Designing a nanobody against Mini-ribonuclease 3

A protein surface rich in charged and polar side chains poses a chemical problem, because those groups are already well served by water. A binder that covers them has to replace the lost hydrogen bonds, match the charges and still find some nonpolar surface to lie against. The site considered here, on Mini-ribonuclease 3 from Bacillota, was of this kind: mostly helical, with acidic and basic residues interspersed among tyrosines and histidines. All structures and statements about binding below came from computation, and none from experiment.

The target sequence was: MKSYIIDRDDVRMLSPLVLAFVGDAVYHLFIRTYLVSRHREPVNMLHNRATDYVKAAAQSDTIHSIYQILTEEEMGIVKRGRNAKSGTVPKHADVGEYRYATGFEALLGYLFLTKRHERLLQILKASIAHKVND

The starting binder, a nanobody of 116 residues, was: EVQLVESGGGQVETGGSLRLSCQASGSTSSIDYMAWFRQRPGKEREFVATINIKTGRTTYGSSVKGRFTISRDNAKSTVYLQMNSLKPEDTAVYYCYAYSLDGNSWGQGTQVTVSS

Predicted complex (target, then binder):
Amino acid sequence: MKSYIIDRDDVRMLSPLVLAFVGDAVYHLFIRTYLVSRHREPVNMLHNRATDYVKAAAQSDTIHSIYQILTEEEMGIVKRGRNAKSGTVPKHADVGEYRYATGFEALLGYLFLTKRHERLLQILKASIAHKVND
Amino acid sequence: EVQLVESGGGQVETGGSLRLSCQASGSTSSIDYMAWFRQRPGKEREFVATINIKTGRTTYGSSVKGRFTISRDNAKSTVYLQMNSLKPEDTAVYYCYAYSLDGNSWGQGTQVTVSS
Repeated sequence: MKSYIIDRDDVRMLSPLVLAFVGDAVYHLFIRTYLVSRHREPVNMLHNRATDYVKAAAQSDTIHSIYQILTEEEMGIVKRGRNAKSGTVPKHADVGEYRYATGFEALLGYLFLTKRHERLLQILKASIAHKVND
Repeated sequence: EVQLVESGGGQVETGGSLRLSCQASGSTSSIDYMAWFRQRPGKEREFVATINIKTGRTTYGSSVKGRFTISRDNAKSTVYLQMNSLKPEDTAVYYCYAYSLDGNSWGQGTQVTVSS
């Protein structure tokens, strides 16, 4: 039976912005499932909590707090995502924070699409470790 | 190129306080974040605290939150780590770290020893 999963070599040819497109969804899913596991609150409160993790400023702070656990390959993906030229940056966003957030999301997308699920989970768990009591 | 020099390490009793300093030199205008990491005996380096140089926003590792405070003095290109309520498990070499687009820089480290 043929796999419908993207080949790993084909993933390396994807632009960093396409990787970040996938990584955005991966991170939102992880954060939402994490929050549901920790809080028994109405959904509007869960949305408010989720914003504190997924907004660009929070993602920028996060990648800087986990820098030391990244491999050279992973850091390369982050740098390519950070350096990618986006045609649209939200007008109220800090450009630097938006770029670092894109780098973080590109890494998550890369790990997801290359099926490195154990590593992806390690990175995701490290990403929330400093916010355990939130 | 950025160079980092840590200072302020030493020996202190449980419950005591220390203040670490890290002075950056060289291309300091390119620094986006500065951080403290530590390496406890037999362990990998671990995150302690980071500060966004532009905004002052801080993030702490769970084991130090509430006890340690990172701060900055941008005029002196210096960040500080105020360590209060020290415990023996805080014994480690503390490393300063700076992140910029051109790469990362580590200091040489300063020893902190917390005795019973």

Residues are numbered sequentially along each chain, without an antibody numbering scheme. Each design added a mutation to the working design, meaning the best one so far, and was compared with it.

The first mutation was R57K, in the binder's CDR2 loop. Arg57 lay against the target's Asp61 and formed salt bridges with both Asp61 and Glu97. Predicted affinity fell sharply, and the mutation was dropped. The model found no reliable placement for the binder, so there were no new contacts to examine. Lysine keeps the positive charge, which suggests that charge alone was insufficient. The broad guanidinium group of arginine can donate hydrogen bonds in several directions and probably spanned the two carboxylates better.

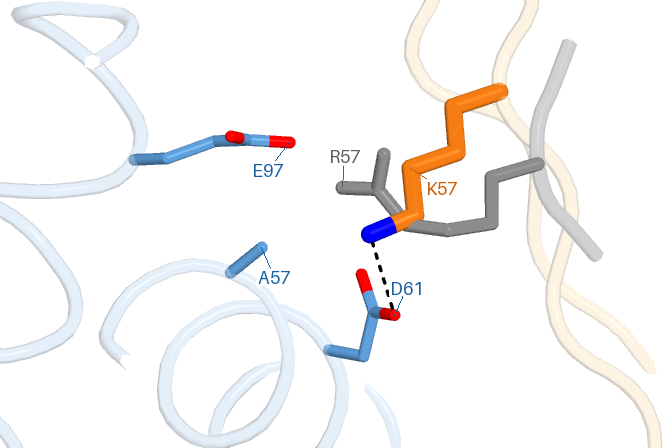
R57K near the target's Ala57, Asp61 and Glu97, with the old side chain in gray, the new one in orange and target residues in blue. These views use one predicted model apiece and draw its polar contacts as dashes; the discussion ignores those that don't recur across predictions.

R57N replaced the same arginine, the partner of the target's Asp61 and Glu97, with a neutral amide. This design was far less likely to bind, by the model, and was set aside. Its position on the target was again uncertain. Asparagine is short and uncharged, so it presumably offered neither the reach nor the attraction that this acidic patch required.

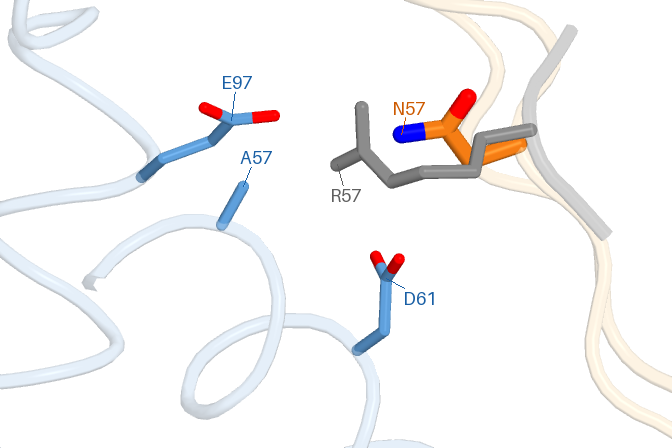
R57N with the target's Ala57, Asp61 and Glu97.

In CDR3, Y99W enlarged an aromatic side chain that rested against the target's His64 and Tyr67. Predicted affinity was essentially unchanged, and the working design kept Tyr99. Tryptophan lay against the same residues as tyrosine had. There was apparently room for the larger ring, but its extra surface found nothing further to do.

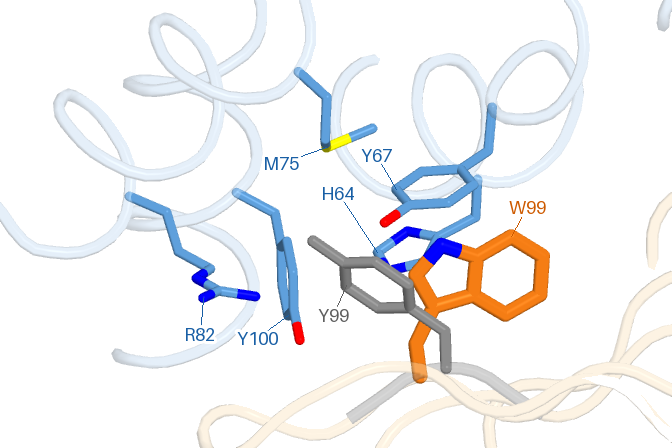
Y99W among the target's His64, Tyr67, Met75, Arg82 and Tyr100.

Y33W made the same substitution in CDR1, where Tyr33 hydrogen-bonded to the target's Ser60 and Asp61 and sat against Asp61 and His64. The mutation was predicted to weaken binding greatly and was discarded. No dependable complex emerged. Tryptophan is bulkier and has no hydroxyl, so it probably could not reproduce the hydrogen bonds of tyrosine in the same space.

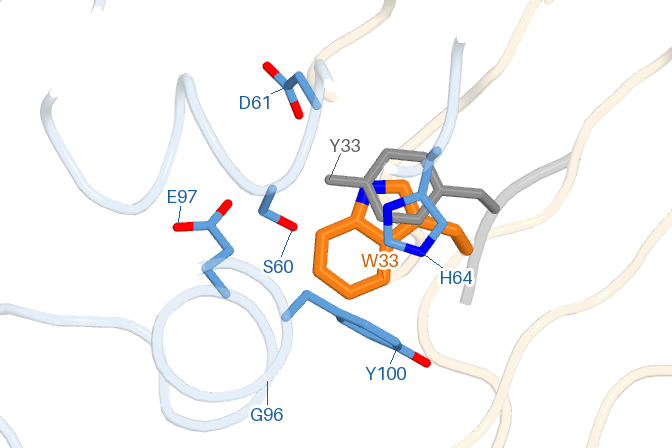
Y33W with the target's Ser60, Asp61, His64, Gly96, Glu97 and Tyr100.

Y97L exchanged the binder's Tyr97, a CDR3 residue in contact with the target's Tyr67, for a branched aliphatic side chain. Predicted affinity rose, and Leu97 entered the working design. Leucine still leaned on Tyr67, so the contacts did not account for the gain. One possibility is that the old hydroxyl, which made no hydrogen bond to the target, was a liability in a spot suited to nonpolar groups.

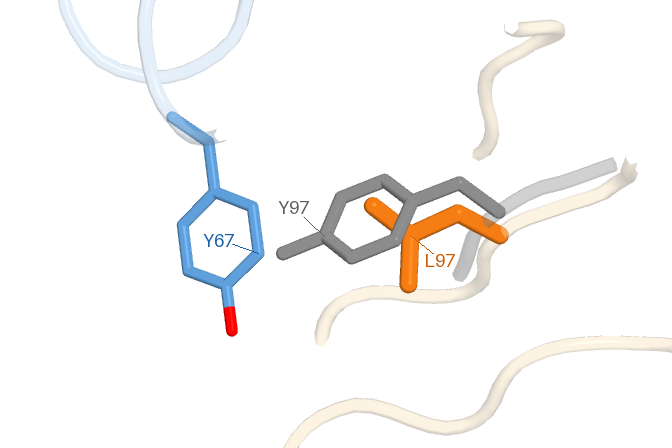
Y97L beside the target's Tyr67.

Further along CDR3, the binder's Asn104 hydrogen-bonded to that same Tyr67 and lay against it. N104K put a lysine there. By the model, binding became much less likely, and Asn104 stayed. The binder could not be placed with any certainty. A long, charged side chain was probably a poor substitute for a compact neutral amide so close to the target's aromatic ring.

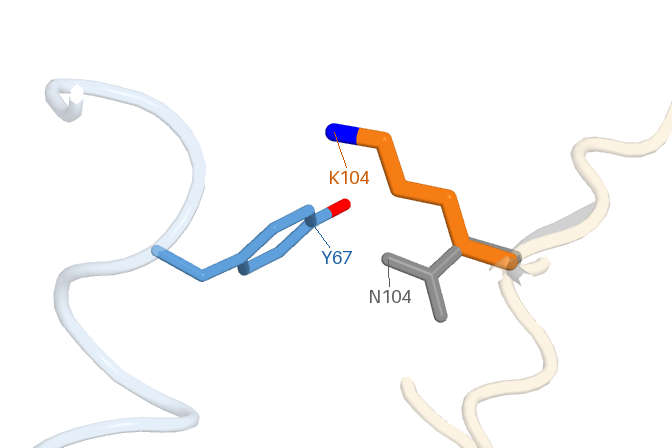
N104K beside the target's Tyr67.

L97M replaced the leucine that touched the target's Tyr67 with the more flexible methionine. Predicted affinity held about level, so Leu97 was retained. Methionine kept the contact with Tyr67, and elsewhere the binder's Lys65 came to rest on the target's Asn133, without evident benefit. Position 97 seemed to accept nonpolar side chains of differing shape.

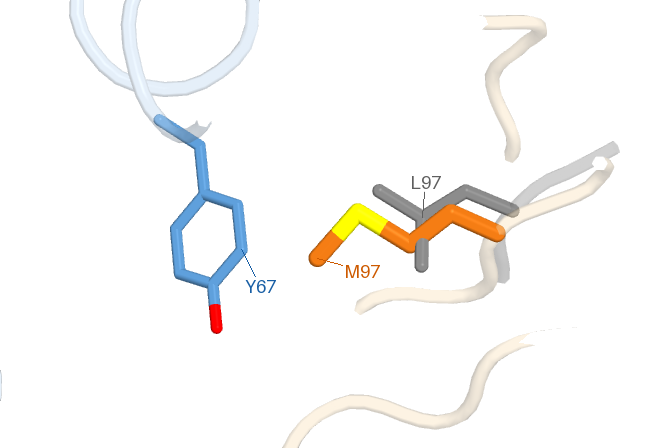
L97M next to the target's Tyr67.

The binder's Thr50, in CDR2, only grazed the target's His64, and T50R turned it into a long cation. A large loss of binding was predicted, and the mutation went no further. The model gave no trustworthy arrangement of the two proteins. Arginine may have been too large for the space, a reminder that a residue with little contact does not necessarily have room to grow.

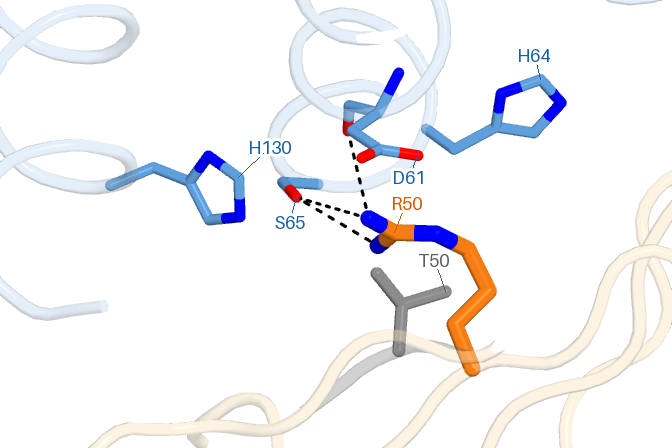
T50R with the target's Asp61, His64, Ser65 and His130.

L101P placed a proline in CDR3, where Leu101 had rested on the target's Arg82. The design was more likely to bind, by the model, and became the working design, now carrying Y97L and L101P. Proline only brushed the target's Lys79 and Arg82, so direct contact hardly explained the improvement. Its ring restricts backbone rotation, and it may have held the loop in a shape that suited the target.

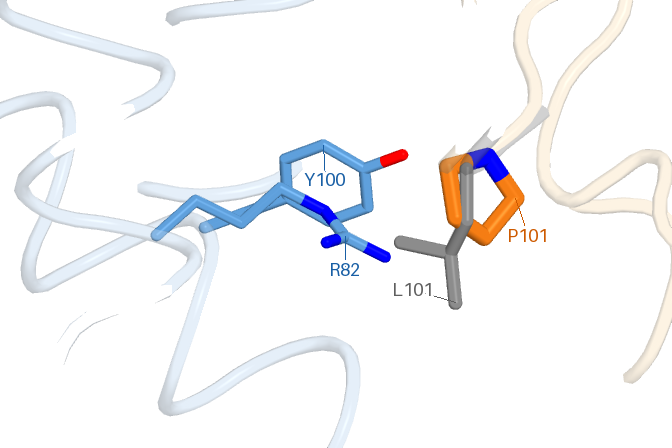
L101P near the target's Arg82 and Tyr100.

L97F returned an aromatic ring to the position where the binder's leucine met the target's Tyr67. Predicted affinity neither rose nor fell appreciably, and leucine remained. Phenylalanine also lay against Tyr67. Since leucine, methionine and phenylalanine performed alike, while tyrosine had done less well than leucine, the likely drawback of the original residue was its hydroxyl and not its ring.

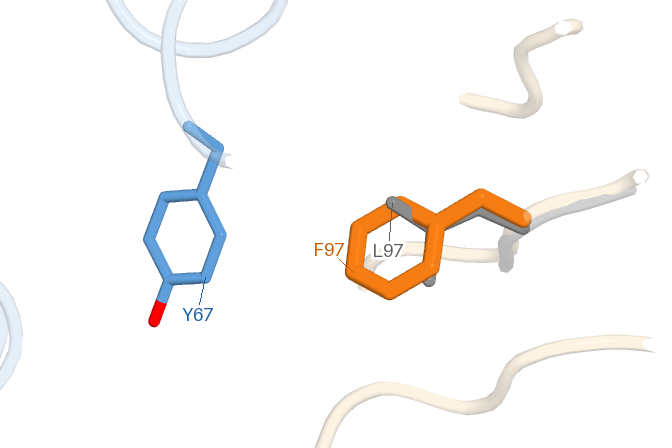
L97F beside the target's Tyr67.

Y33L put leucine in place of the CDR1 tyrosine that hydrogen-bonded to the target's Ser60 and Asp61 and contacted His64. Predicted affinity dropped steeply, and Tyr33 was kept. The modelled complex was too uncertain to interpret. Leucine offers nonpolar surface but cannot hydrogen-bond through its side chain, which probably left the target's polar groups without a partner. The same exchange had helped at position 97, where tyrosine made no such bonds.

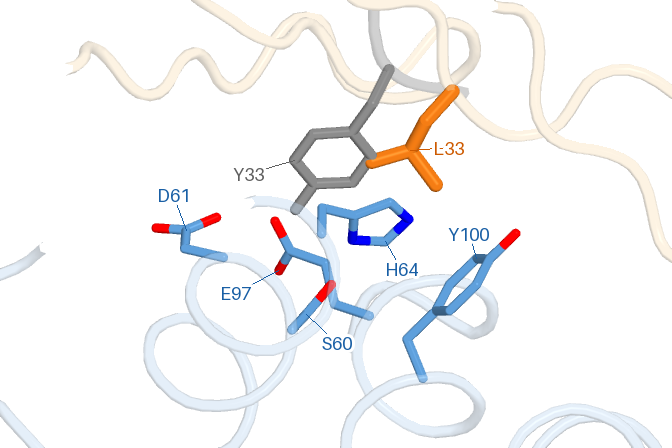
Y33L with the target's Ser60, Asp61, His64, Glu97 and Tyr100.

N104D converted the binder's Asn104, with its hydrogen bond and close contact to the target's Tyr67, into an acid of nearly the same shape. This was predicted to weaken binding, and it was not carried forward. Aspartate lost the hydrogen bond and scarcely reached Tyr67. A carboxylate is costly to strip of water and lacks the amide's donor group. Taken with the lysine result, this suggested that a charge of either sign was unwelcome here.

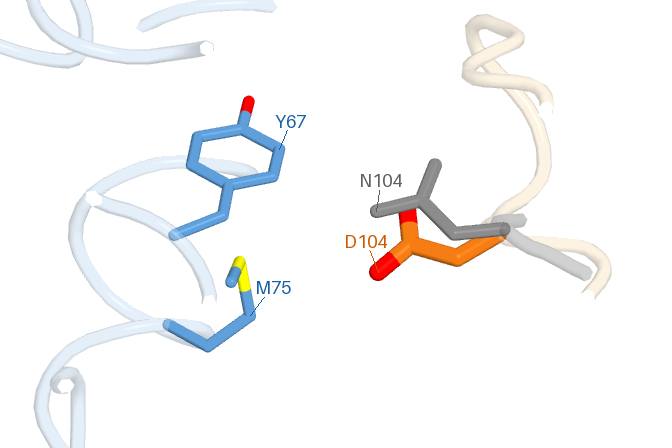
N104D near the target's Tyr67 and Met75.

In CDR1, Asp32 hydrogen-bonded to the target's Tyr100 and sat against it. D32H substituted an imidazole ring. The design was about as likely to bind as before, by the model, so Asp32 stayed. Histidine preserved both interactions with Tyr100 and added a hydrogen bond to the target's His64. The negative charge was apparently dispensable, and the added bond may merely have repaid the cost of displacing water.

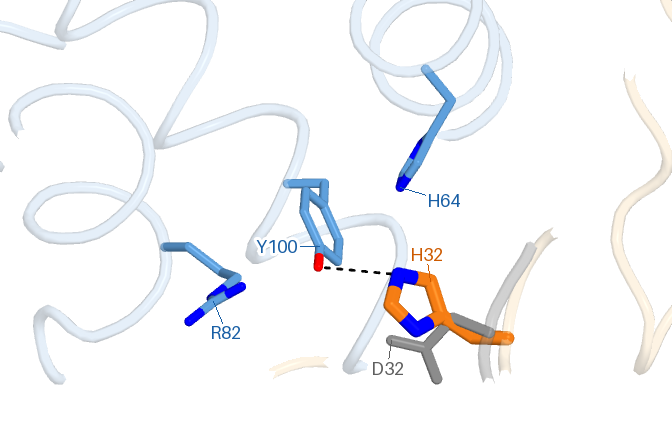
D32H with the target's His64, Arg82 and Tyr100.

N52S shortened a CDR2 side chain that hydrogen-bonded to the target's Glu97. Predicted affinity fell, and the working design kept Asn52. Serine made no lasting contact with the target. The binder's Lys54 came to lie against the target's Asp94, but the binder's Arg57 no longer lay against Asp61. Serine was probably too short to reach Glu97, and its effect seems to have spread to neighbors in the loop.

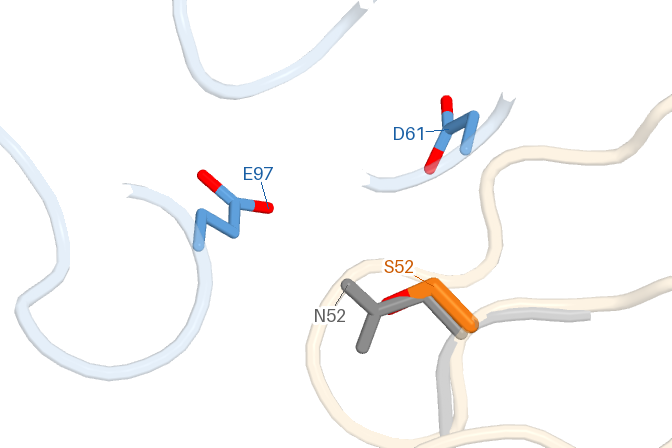
N52S near the target's Asp61 and Glu97.

Y33D introduced a small acid where the binder's tyrosine bonded to the target's Ser60 and Asp61 and lay against His64. The model made this design far less likely to bind, and it was abandoned. It yielded no credible binding position. Aspartate lacks the ring and would bring negative charge toward Asp61. With tryptophan and leucine also faring badly, the position appeared to need both the ring and the hydroxyl of tyrosine.

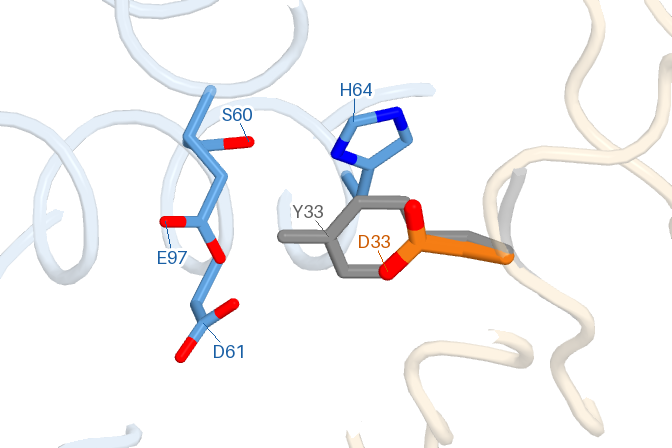
Y33D, laid onto the earlier design's pose, with the target's Ser60, Asp61, His64 and Glu97.

D32K reversed the charge of the CDR1 aspartate that touched and hydrogen-bonded to the target's Tyr100. Binding was predicted to weaken severely, and Asp32 was retained. Lysine had no stable contact with the target, and a new hydrogen bond from the binder's Tyr33 to the backbone of the target's Asp61 did not compensate. Because histidine had been tolerated, the likely cause was losing the hold on Tyr100, perhaps together with repulsion from the target's nearby Arg82.

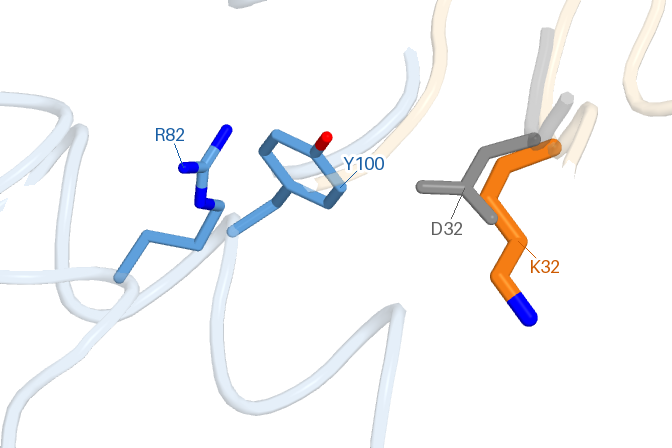
D32K near the target's Arg82 and Tyr100.

Y99S removed the ring of the binder's Tyr99, which in the working design lay against the target's His64 and Tyr67 and hydrogen-bonded to the His64 backbone. The mutation was predicted to strengthen binding and joined the working design. Serine hydrogen-bonded to the target's His64 and Tyr100. Elsewhere, the backbone of the binder's Pro101 bonded to the target's Asn83, the backbone of its Asp102 bonded to the target's Lys79, and its Arg45 settled against the target's Gln68. Tyrosine and tryptophan had performed alike here, so a small side chain may have let CDR3 approach in a way that neither ring allowed.

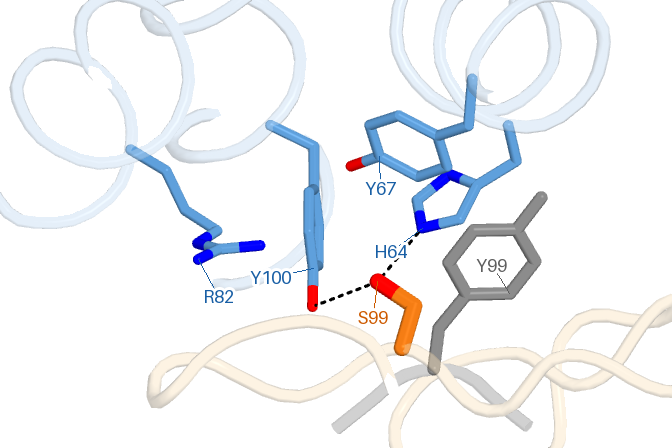
Y99S among the target's His64, Tyr67, Arg82 and Tyr100.

The best design overall therefore carried Y97L, L101P and Y99S, all in CDR3. Its predicted affinity was far above that of the starting nanobody, and its interface was modelled with confidence.

Its sequence was: EVQLVESGGGQVETGGSLRLSCQASGSTSSIDYMAWFRQRPGKEREFVATINIKTGRTTYGSSVKGRFTISRDNAKSTVYLQMNSLKPEDTAVYYCLASSPDGNSWGQGTQVTVSS

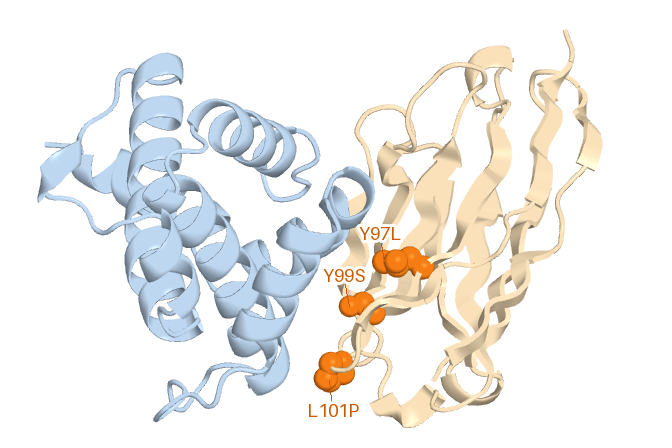
The final complex, with the target in pale blue, the binder in pale orange and the side chains that differ from the start as orange spheres.

On this target, the predictions favored precise partners for the polar patch formed by Ser60, Asp61 and Glu97. On the binder, that meant tyrosine at 33 for its ring and hydroxyl, arginine at 57 to span the acids, and asparagine at 52 to reach Glu97. Binder position 32 did best with a side chain able to hydrogen-bond to the target's Tyr100, either aspartate or histidine. Against the target's Tyr67, the model preferred a nonpolar residue at binder position 97, whether leucine, methionine or phenylalanine, and the neutral asparagine at 104.

The predictions also favored a small hydrogen-bonding serine at binder position 99 and a proline at 101, with the CDR3 backbone bonding to the target's Lys79, Arg82 and Asn83. Framework residues Phe37, Arg45, Phe47 and Trp106 covered the region around the target's Ser65, Gln68 and His130, though their importance was not tested. The changes to avoid, by the model, were any of the tested replacements for the binder's Tyr33 or Arg57, a shorter side chain at 52, arginine at 50, lysine at 32, and either charge at 104.